Target, a bacterial polyhydroxyalkanoic acid system protein: MPSVNVVVDHSLNRDDAKERIKKLFDKLKEDFQDKISDVNEIWNENHSDFSFKIMGLLMKGRLSVSSSDVRLDGQIPFTALPFKKLIENTIRKEAINLLSE

Starting binder, a 71-residue minibinder: LTEEQLDRALARLDENAENVMEEFERIMEELEEEEEEEEEEGEGGEIVILAYYILKAFSYAFLIALAIASQ

The predicted pose of the binder on its target:
Amino acid sequence: MPSVNVVVDHSLNRDDAKERIKKLFDKLKEDFQDKISDVNEIWNENHSDFSFKIMGLLMKGRLSVSSSDVRLDGQIPFTALPFKKLIENTIRKEAINLLSE
Amino acid sequence: LTEEQLDRALARLDENAENVMEEFERIMEELEEEEEEEEEEGEGGEIVILAYYILKAFSYAFLIALAIASQ
Repeated sequence: MPSVNVVVDHSLNRDDAKERIKKLFDKLKEDFQDKISDVNEIWNENHSDFSFKIMGLLMKGRLSVSSSDVRLDGQIPFTALPFKKLIENTIRKEAINLLSE
Repeated sequence: LTEEQLDRALARLDENAENVMEEFERIMEELEEEEEEEEEEGEGGEIVILAYYILKAFSYAFLIALAIASQ
């Protein structure tokens, strides 16, 4: 199954953020009400495994947070494979912009 | 990073959504040109919409994780 993989470096301290992650996934559900469903997330010490459905297709991913970077490894359907690089580059660009503010 | 910075980043993503969607459409047009032309009414528009929501969902997830890591 094809994937998107994004890594962005950071130099900030990591805090326990389990409740904040849950709140932010709830915000994701609010913003995408009609197009995304079955949002689930499970937080472990250094990563969050999540899944959701878009247009009936189940997608899974992992967010990994370390002391020096944040990593996204997401699964996409094969029909989305041609868009992999654009998706990865856009996510990376937005993350870099956020960190530079 | 603050929640305000995250909210601005998410709003910026929404503002750029139409531009990114145009790029997805361009990619689909290139793929259709490379395939042999058997024009049937296709599902190309749904694939572009799918890619758009994949981008937004993963972008939200990643930016949220980054904001949390930066606390």

The site spans the target's helices, strands and connecting loops. The binder meets it with two helices, the second lying along a largely hydrophobic groove. All structures and binding changes here are computational predictions, not observations. Substitutions are always in the binder, and each variant is built on and compared with the baseline, the best design so far.

## Variant 1

Problem: How does D7F/R8I/Y53M affect the predicted bound state?

Solution: It is destabilised. On helix 1, D7 and R8 give up salt bridges to target K27 and E101, though F7 packs against target L24 and K27. On helix 2, M53 keeps the tyrosine's partners and adds target M55. The lost charge pairs may outweigh the extra packing.

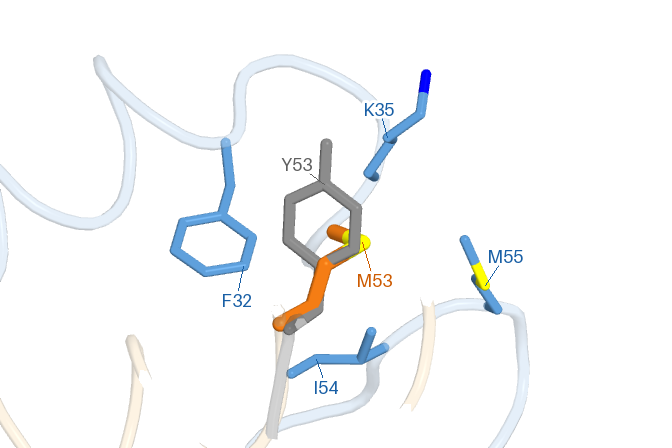
Y53M with target F32, K35, I54 and M55; old side chains are gray, new ones orange and target residues blue. In every panel, a dashed line is a polar contact in that particular model; the text goes by what most predictions agree on, which may be fewer bonds.

## Variant 2

Problem: Does E3K/A51F strengthen predicted binding?

Solution: No, it gets far weaker, and the binder cannot be placed reliably. E3 has no lasting target contact, while A51 on helix 2 sits against target F83. A phenyl ring may not fit there, although the charge reversal could also contribute.

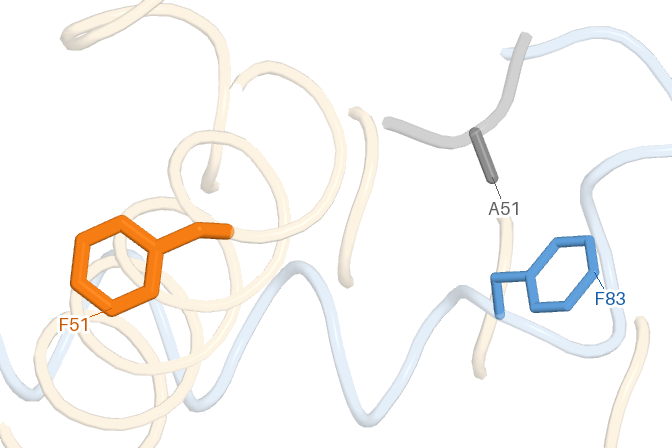
A51F overlaid on the baseline pose, with target F83.

## Variant 3

Problem: What verdict does Y53Q/F62V earn?

Solution: Very unfavourable; predicted binding drops sharply and the pose is uncertain. Y53 rests on target F32, K35 and I54, while F62 fills a helix-and-strand pocket including target V6, V8, L72 and I91. Both replacements probably leave hydrophobic surface uncovered.

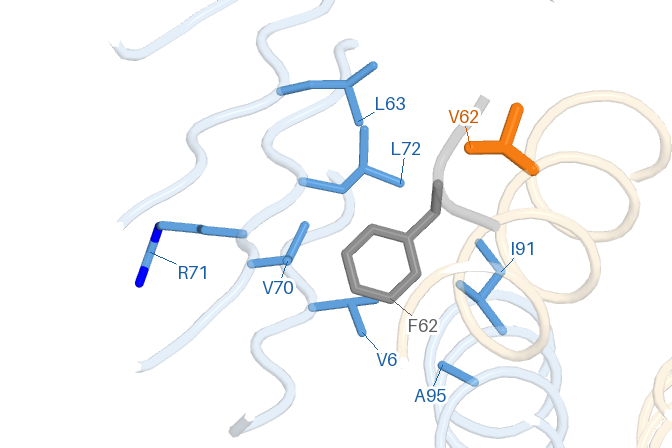
F62V overlaid on the baseline pose, with target V6, V70, L72 and I91.

## Variant 4

Problem: Can L55M/F58V out-bind the baseline?

Solution: No, it is predicted to fall far short, with no dependable pose. In the baseline, L55 lies against target I87 and T90, and F58 reaches strand residues V4, F50, F52, L72 and G74 of the target. Methionine stays long and hydrophobic, so the much shorter valine is the likelier cause.

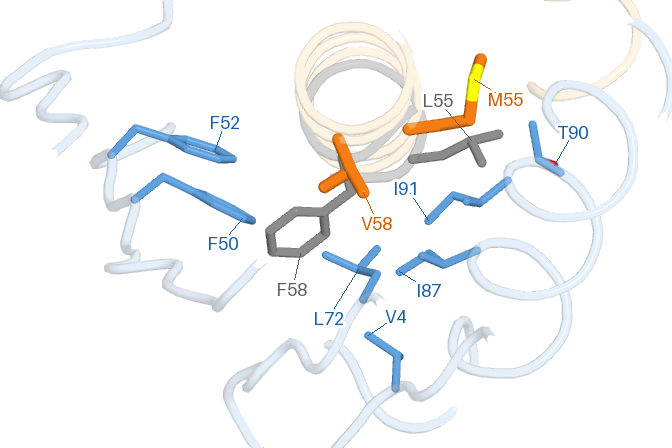
F58V and L55M with target V4, F50, F52, L72, I87 and T90.

## Variant 5

Problem: Does I49L/F58T/I68K improve predicted binding?

Solution: No, it is far worse, and the placement is unreliable. I49L is a mild change beside target M55. Threonine, however, makes position 58 small and polar, and lysine brings positive charge where I68 touches target A17, R20, I21 and L24. Either could be costly.

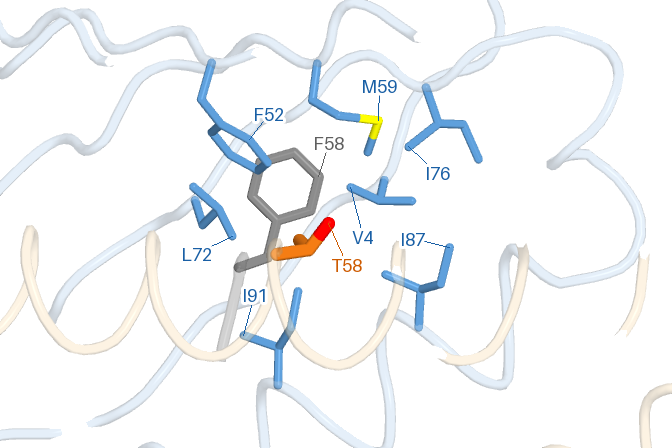
F58T with target V4, F52, M59, L72 and I91.

## Variant 6

Problem: What does R8W/Y53V do to the modelled bound state?

Solution: It is strongly destabilised, and the pose is unresolved. Tryptophan cannot reproduce R8's salt bridge to target E101, and valine may be too short to span target F32, K35 and I54. Their separate costs are unknown.

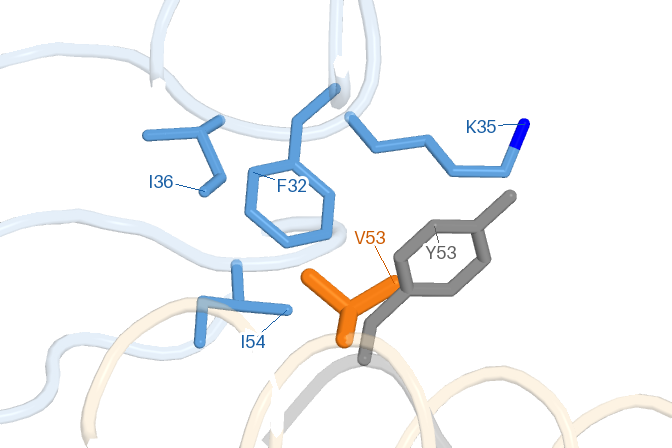
Y53V with target F32, K35, I36 and I54.

## Variant 7

Problem: Does Q5Y/F58L strengthen computed binding?

Solution: No, it gets much weaker, with no trustworthy arrangement. Q5Y removes the amide that hydrogen-bonds to the backbone of target E101. Leucine keeps position 58 hydrophobic, which hints that its pocket needs the flat ring, though Q5Y clouds that inference.

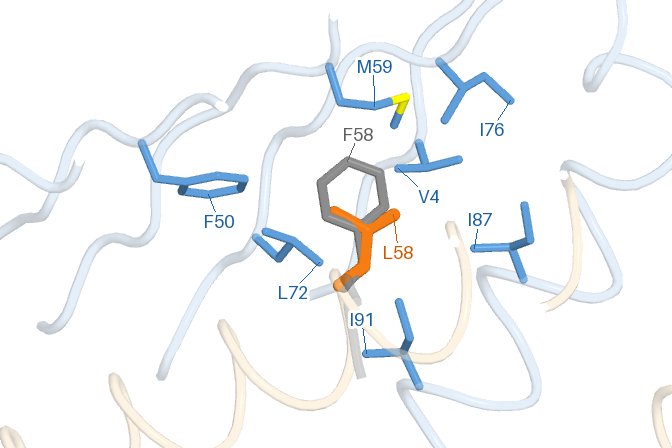
F58L with target V4, F50, M59, L72 and I91.

## Variant 8

Problem: What is the verdict on Y53Q/F58P?

Solution: Very unfavourable; predicted binding falls steeply and the binder's position is unclear. The rings that meet target F32 and F52 are both gone. Proline also lacks a backbone NH and probably distorts the middle of helix 2.

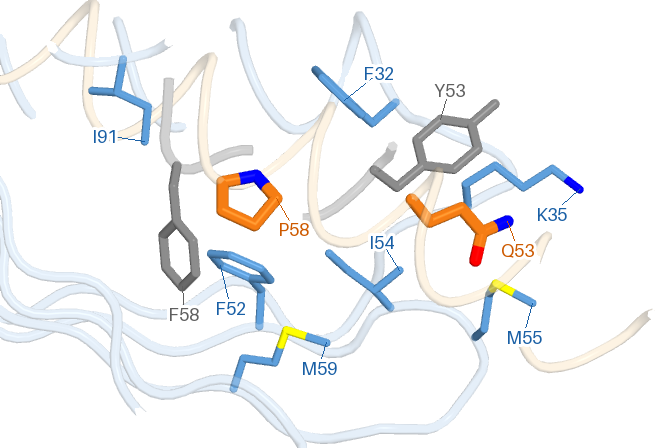
F58P and Y53Q overlaid on the baseline pose, with target F32, K35, F52 and I54.

## Variant 9

Problem: Can F62H/L66R/A69M out-bind the baseline?

Solution: No, it falls far short in the prediction, without a settled pose. Histidine makes position 62 more polar, and arginine puts a charge where L66 meets target V70, A95 and L99. Burying such groups is probably expensive. A69, in the terminal loop, has only marginal contacts to lose.

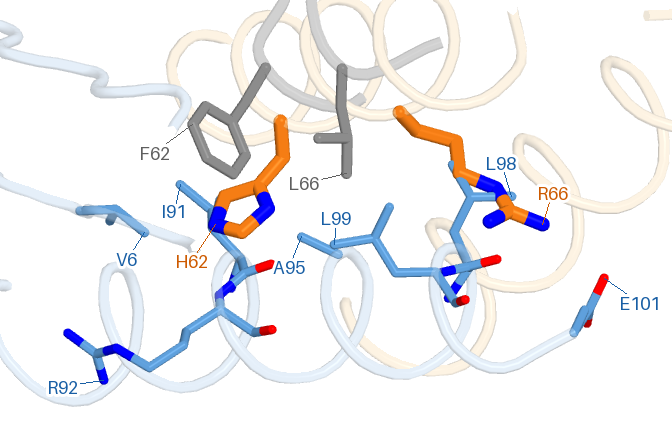
F62H and L66R overlaid on the baseline pose, with target V6, I91, A95 and L99.

## Variant 10

Problem: Does F24S/S59A improve predicted binding?

Solution: No, it is worse, and the pose is doubtful. F24 on helix 1 covers target F83, L86 and I87, a greasy patch that small, polar serine is unlikely to shield. S59 only grazes target I91, making it the lesser suspect.

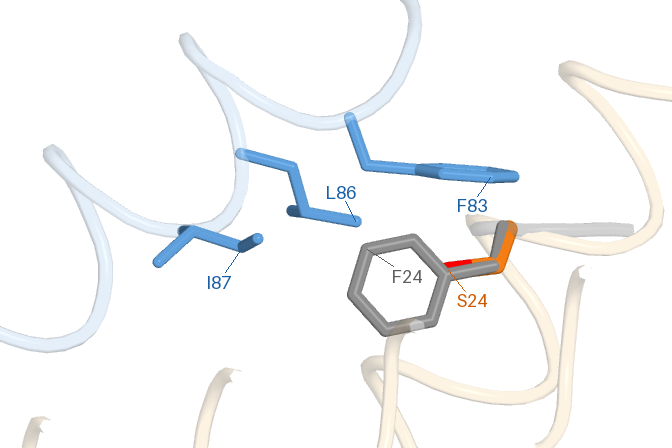
F24S with target F83, L86 and I87.

## Variant 11

Problem: How does F24M/A51G affect the computed bound state?

Solution: It is stabilised, and this variant becomes the baseline. M24 keeps target F83 and L86 but releases I87, while G51 only brushes target F83 and I87. Nearby, binder L55 gains target L86 and binder F58 gains target I76. A flexible hydrophobe beside a minimal residue may let the helices seat better.

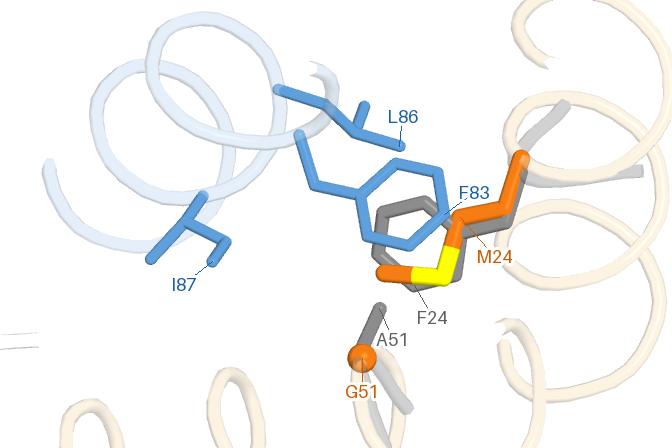
F24M and A51G with target F83, L86 and I87.

## Variant 12

Problem: Does N16S/I64Y strengthen predicted binding?

Solution: No, it stays about the same, so neither substitution is kept. On helix 1, S16 hydrogen-bonds to target E94, where N16 currently has no stable partner. On helix 2, Y64 adds target K23 and K27 to its contact with L24. Packing lost around target P82 and L86 may offset these gains.

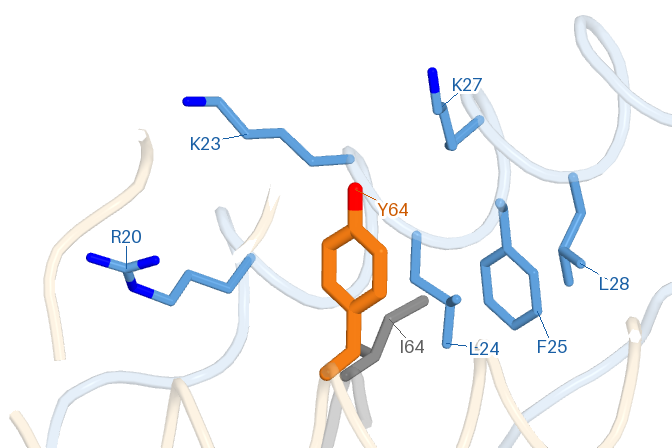
I64Y with target K23, L24 and K27.

## Variant 13

Problem: What verdict does T2D/S70G earn?

Solution: Neutral; predicted binding is flat and the baseline stands. Position 2 loses a faint contact with target R20, and position 70 loosens against target L12. Both lie in terminal loops and appear to contribute little.

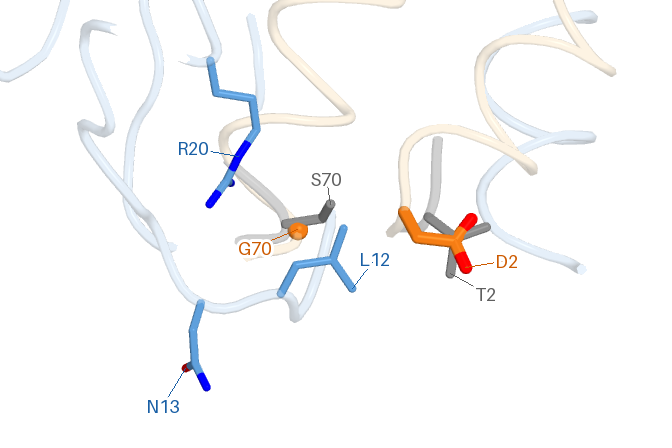
S70G and T2D with target L12, N13 and R20.

## Variant 14

Problem: Can Y60R/F62I out-bind the baseline?

Solution: No, it is predicted to fall short. R60 keeps the tyrosine's packing on target L28 and F32 and turns its hydrogen bond with target D31 into a salt bridge. I62 retains target V6, V70 and I91 but loses V8, L63, R71, L72 and A95. The short, branched side chain may underfill the pocket, and the new charge pair does not rescue the variant.

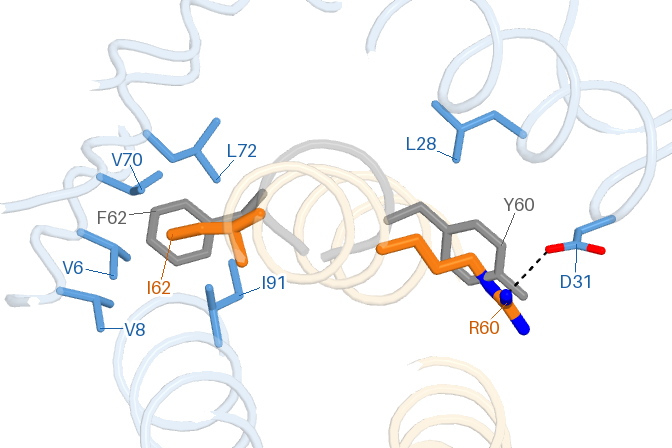
F62I and Y60R with target V6, V8, L28, D31, L72 and I91.

## Variant 15

Problem: Does R12K/E23V improve modelled binding?

Solution: No, it is far worse, with no credible pose. Both sit on helix 1, where R12 forms salt bridges with target E94 and E101, and E23 leans on target L86. Lysine may bridge the acids less well, and valine is a poorer helix former than glutamate, but the contacts do not explain so large a loss.

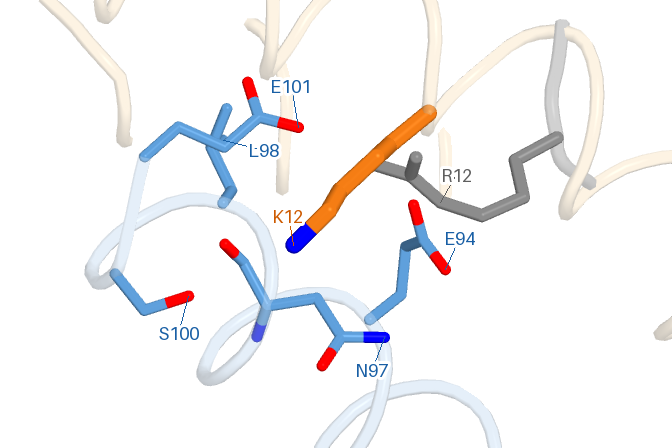
R12K overlaid on the baseline pose, with target E94, L98 and E101.

## Variant 16

Problem: What does A57I/I68A/A69L do to the predicted bound state?

Solution: It is stabilised, and all three substitutions carry forward. I57 adds target L28 to alanine's contacts with F32 and F52. A68 gives up target W43, keeps I21, and gains A17 and R20, hydrogen-bonding to that arginine through its backbone. L69 turns glancing contacts into packing on target H10, L12 and R14. Redistributing bulk seems to improve the fit, though no substitution can be credited alone.

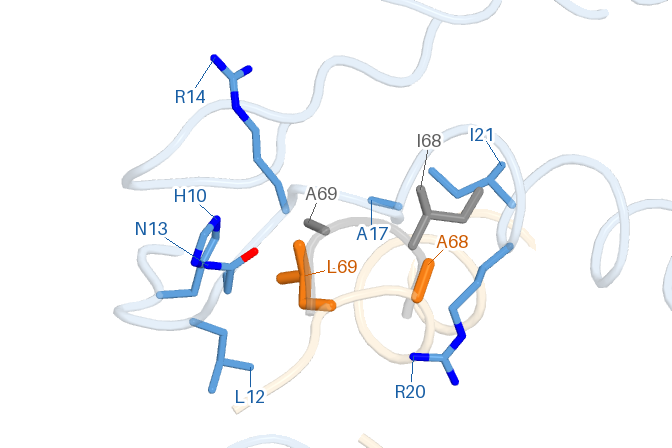
A69L and I68A with target H10, L12, R14, A17, R20 and I21.

## Variant 17

Problem: Does N16S/A61M/I64Y strengthen computed binding?

Solution: No, it stays about level, and the baseline holds. S16 again hydrogen-bonds to target E94. M61 reaches beyond target F50 to F25 and F52, and Y64 trades target I21 for F25. The binder's N-terminal end meanwhile loses contacts with target R20 and L24, possibly cancelling any benefit.

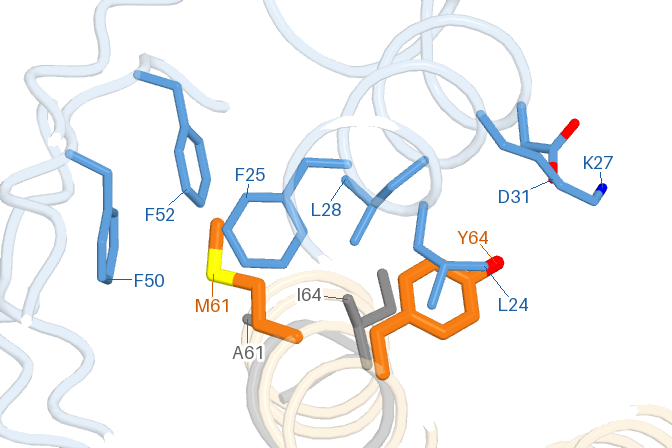
I64Y and A61M with target L24, F25, L28, F50 and F52.

## Variant 18

Problem: What is the verdict on L6F/I57T?

Solution: Unfavourable; predicted binding goes down. On helix 1, F6 meets target L24 just as leucine does. T57 keeps target L28 and F52 but loses F32, as does binder Y53. A smaller, polar side chain probably suits this hydrophobic cluster poorly.

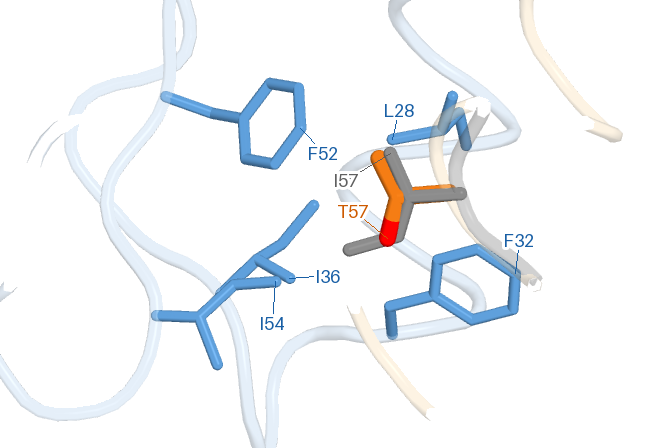
I57T with target L28, F32 and F52.

## Variant 19

Problem: Can S59G/F62M out-bind the baseline?

Solution: Yes, it is predicted to, and it becomes the baseline. G59, like serine, only skims target I91. M62 releases target R71 and A95 but holds V6, V8, V70, L72 and I91, while binder V20 gains target L86 and T90. Unlike isoleucine, methionine still reaches target V8 and L72, suggesting that hydrophobic reach matters more here than aromaticity. Glycine may share the credit.

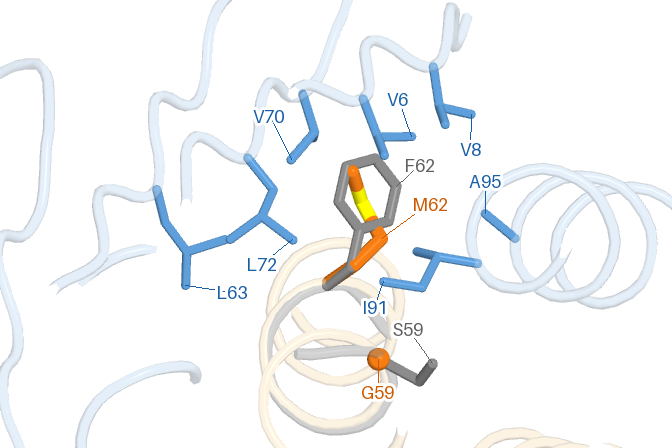
F62M and S59G with target V6, V8, V70, L72 and I91.

## What the target wants

The best design carries F24M/A51G/A57I/S59G/F62M/I68A/A69L. It has a confidently modelled interface and is predicted to bind far better than the start.

Final binder: LTEEQLDRALARLDENAENVMEEMERIMEELEEEEEEEEEEGEGGEIVILGYYILKIFGYAMLIALAALSQ

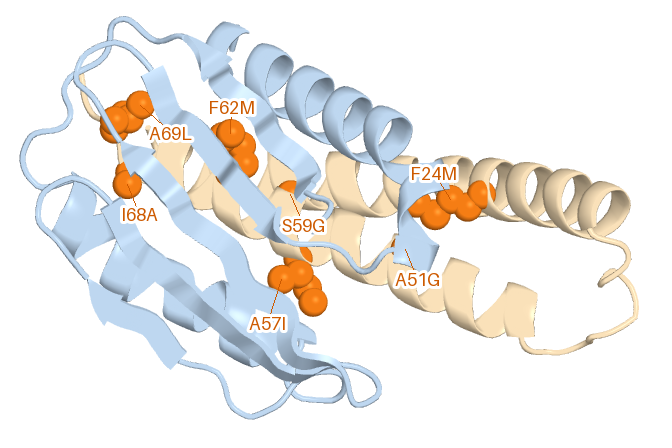
The final complex, with the target pale blue, the binder pale orange and side chains that differ from the start as orange spheres.

Because substitutions always come in groups, preferences at single positions are inferences. The predictions favor a hydrophobic face on binder helix 2: phenylalanine at 58 against the target's strands, a long nonpolar side chain such as methionine at 62, tyrosine at 53 and isoleucine at 57 around target F32, and leucine at 66. They favor small residues at 51, 59 and 68, with leucine at 69 against the target's loop.

On helix 1, they favor methionine at 24 over target F83, and keeping D7, R8 and R12 opposite target K27, E101 and E94.

They disfavor replacing F58 or Y53, short or polar residues at 24, 57 and 62, bulk at 51, and positive charge at 66 or 68. Extra contacts from positions 16, 61 and 64 bring no clear predicted gain.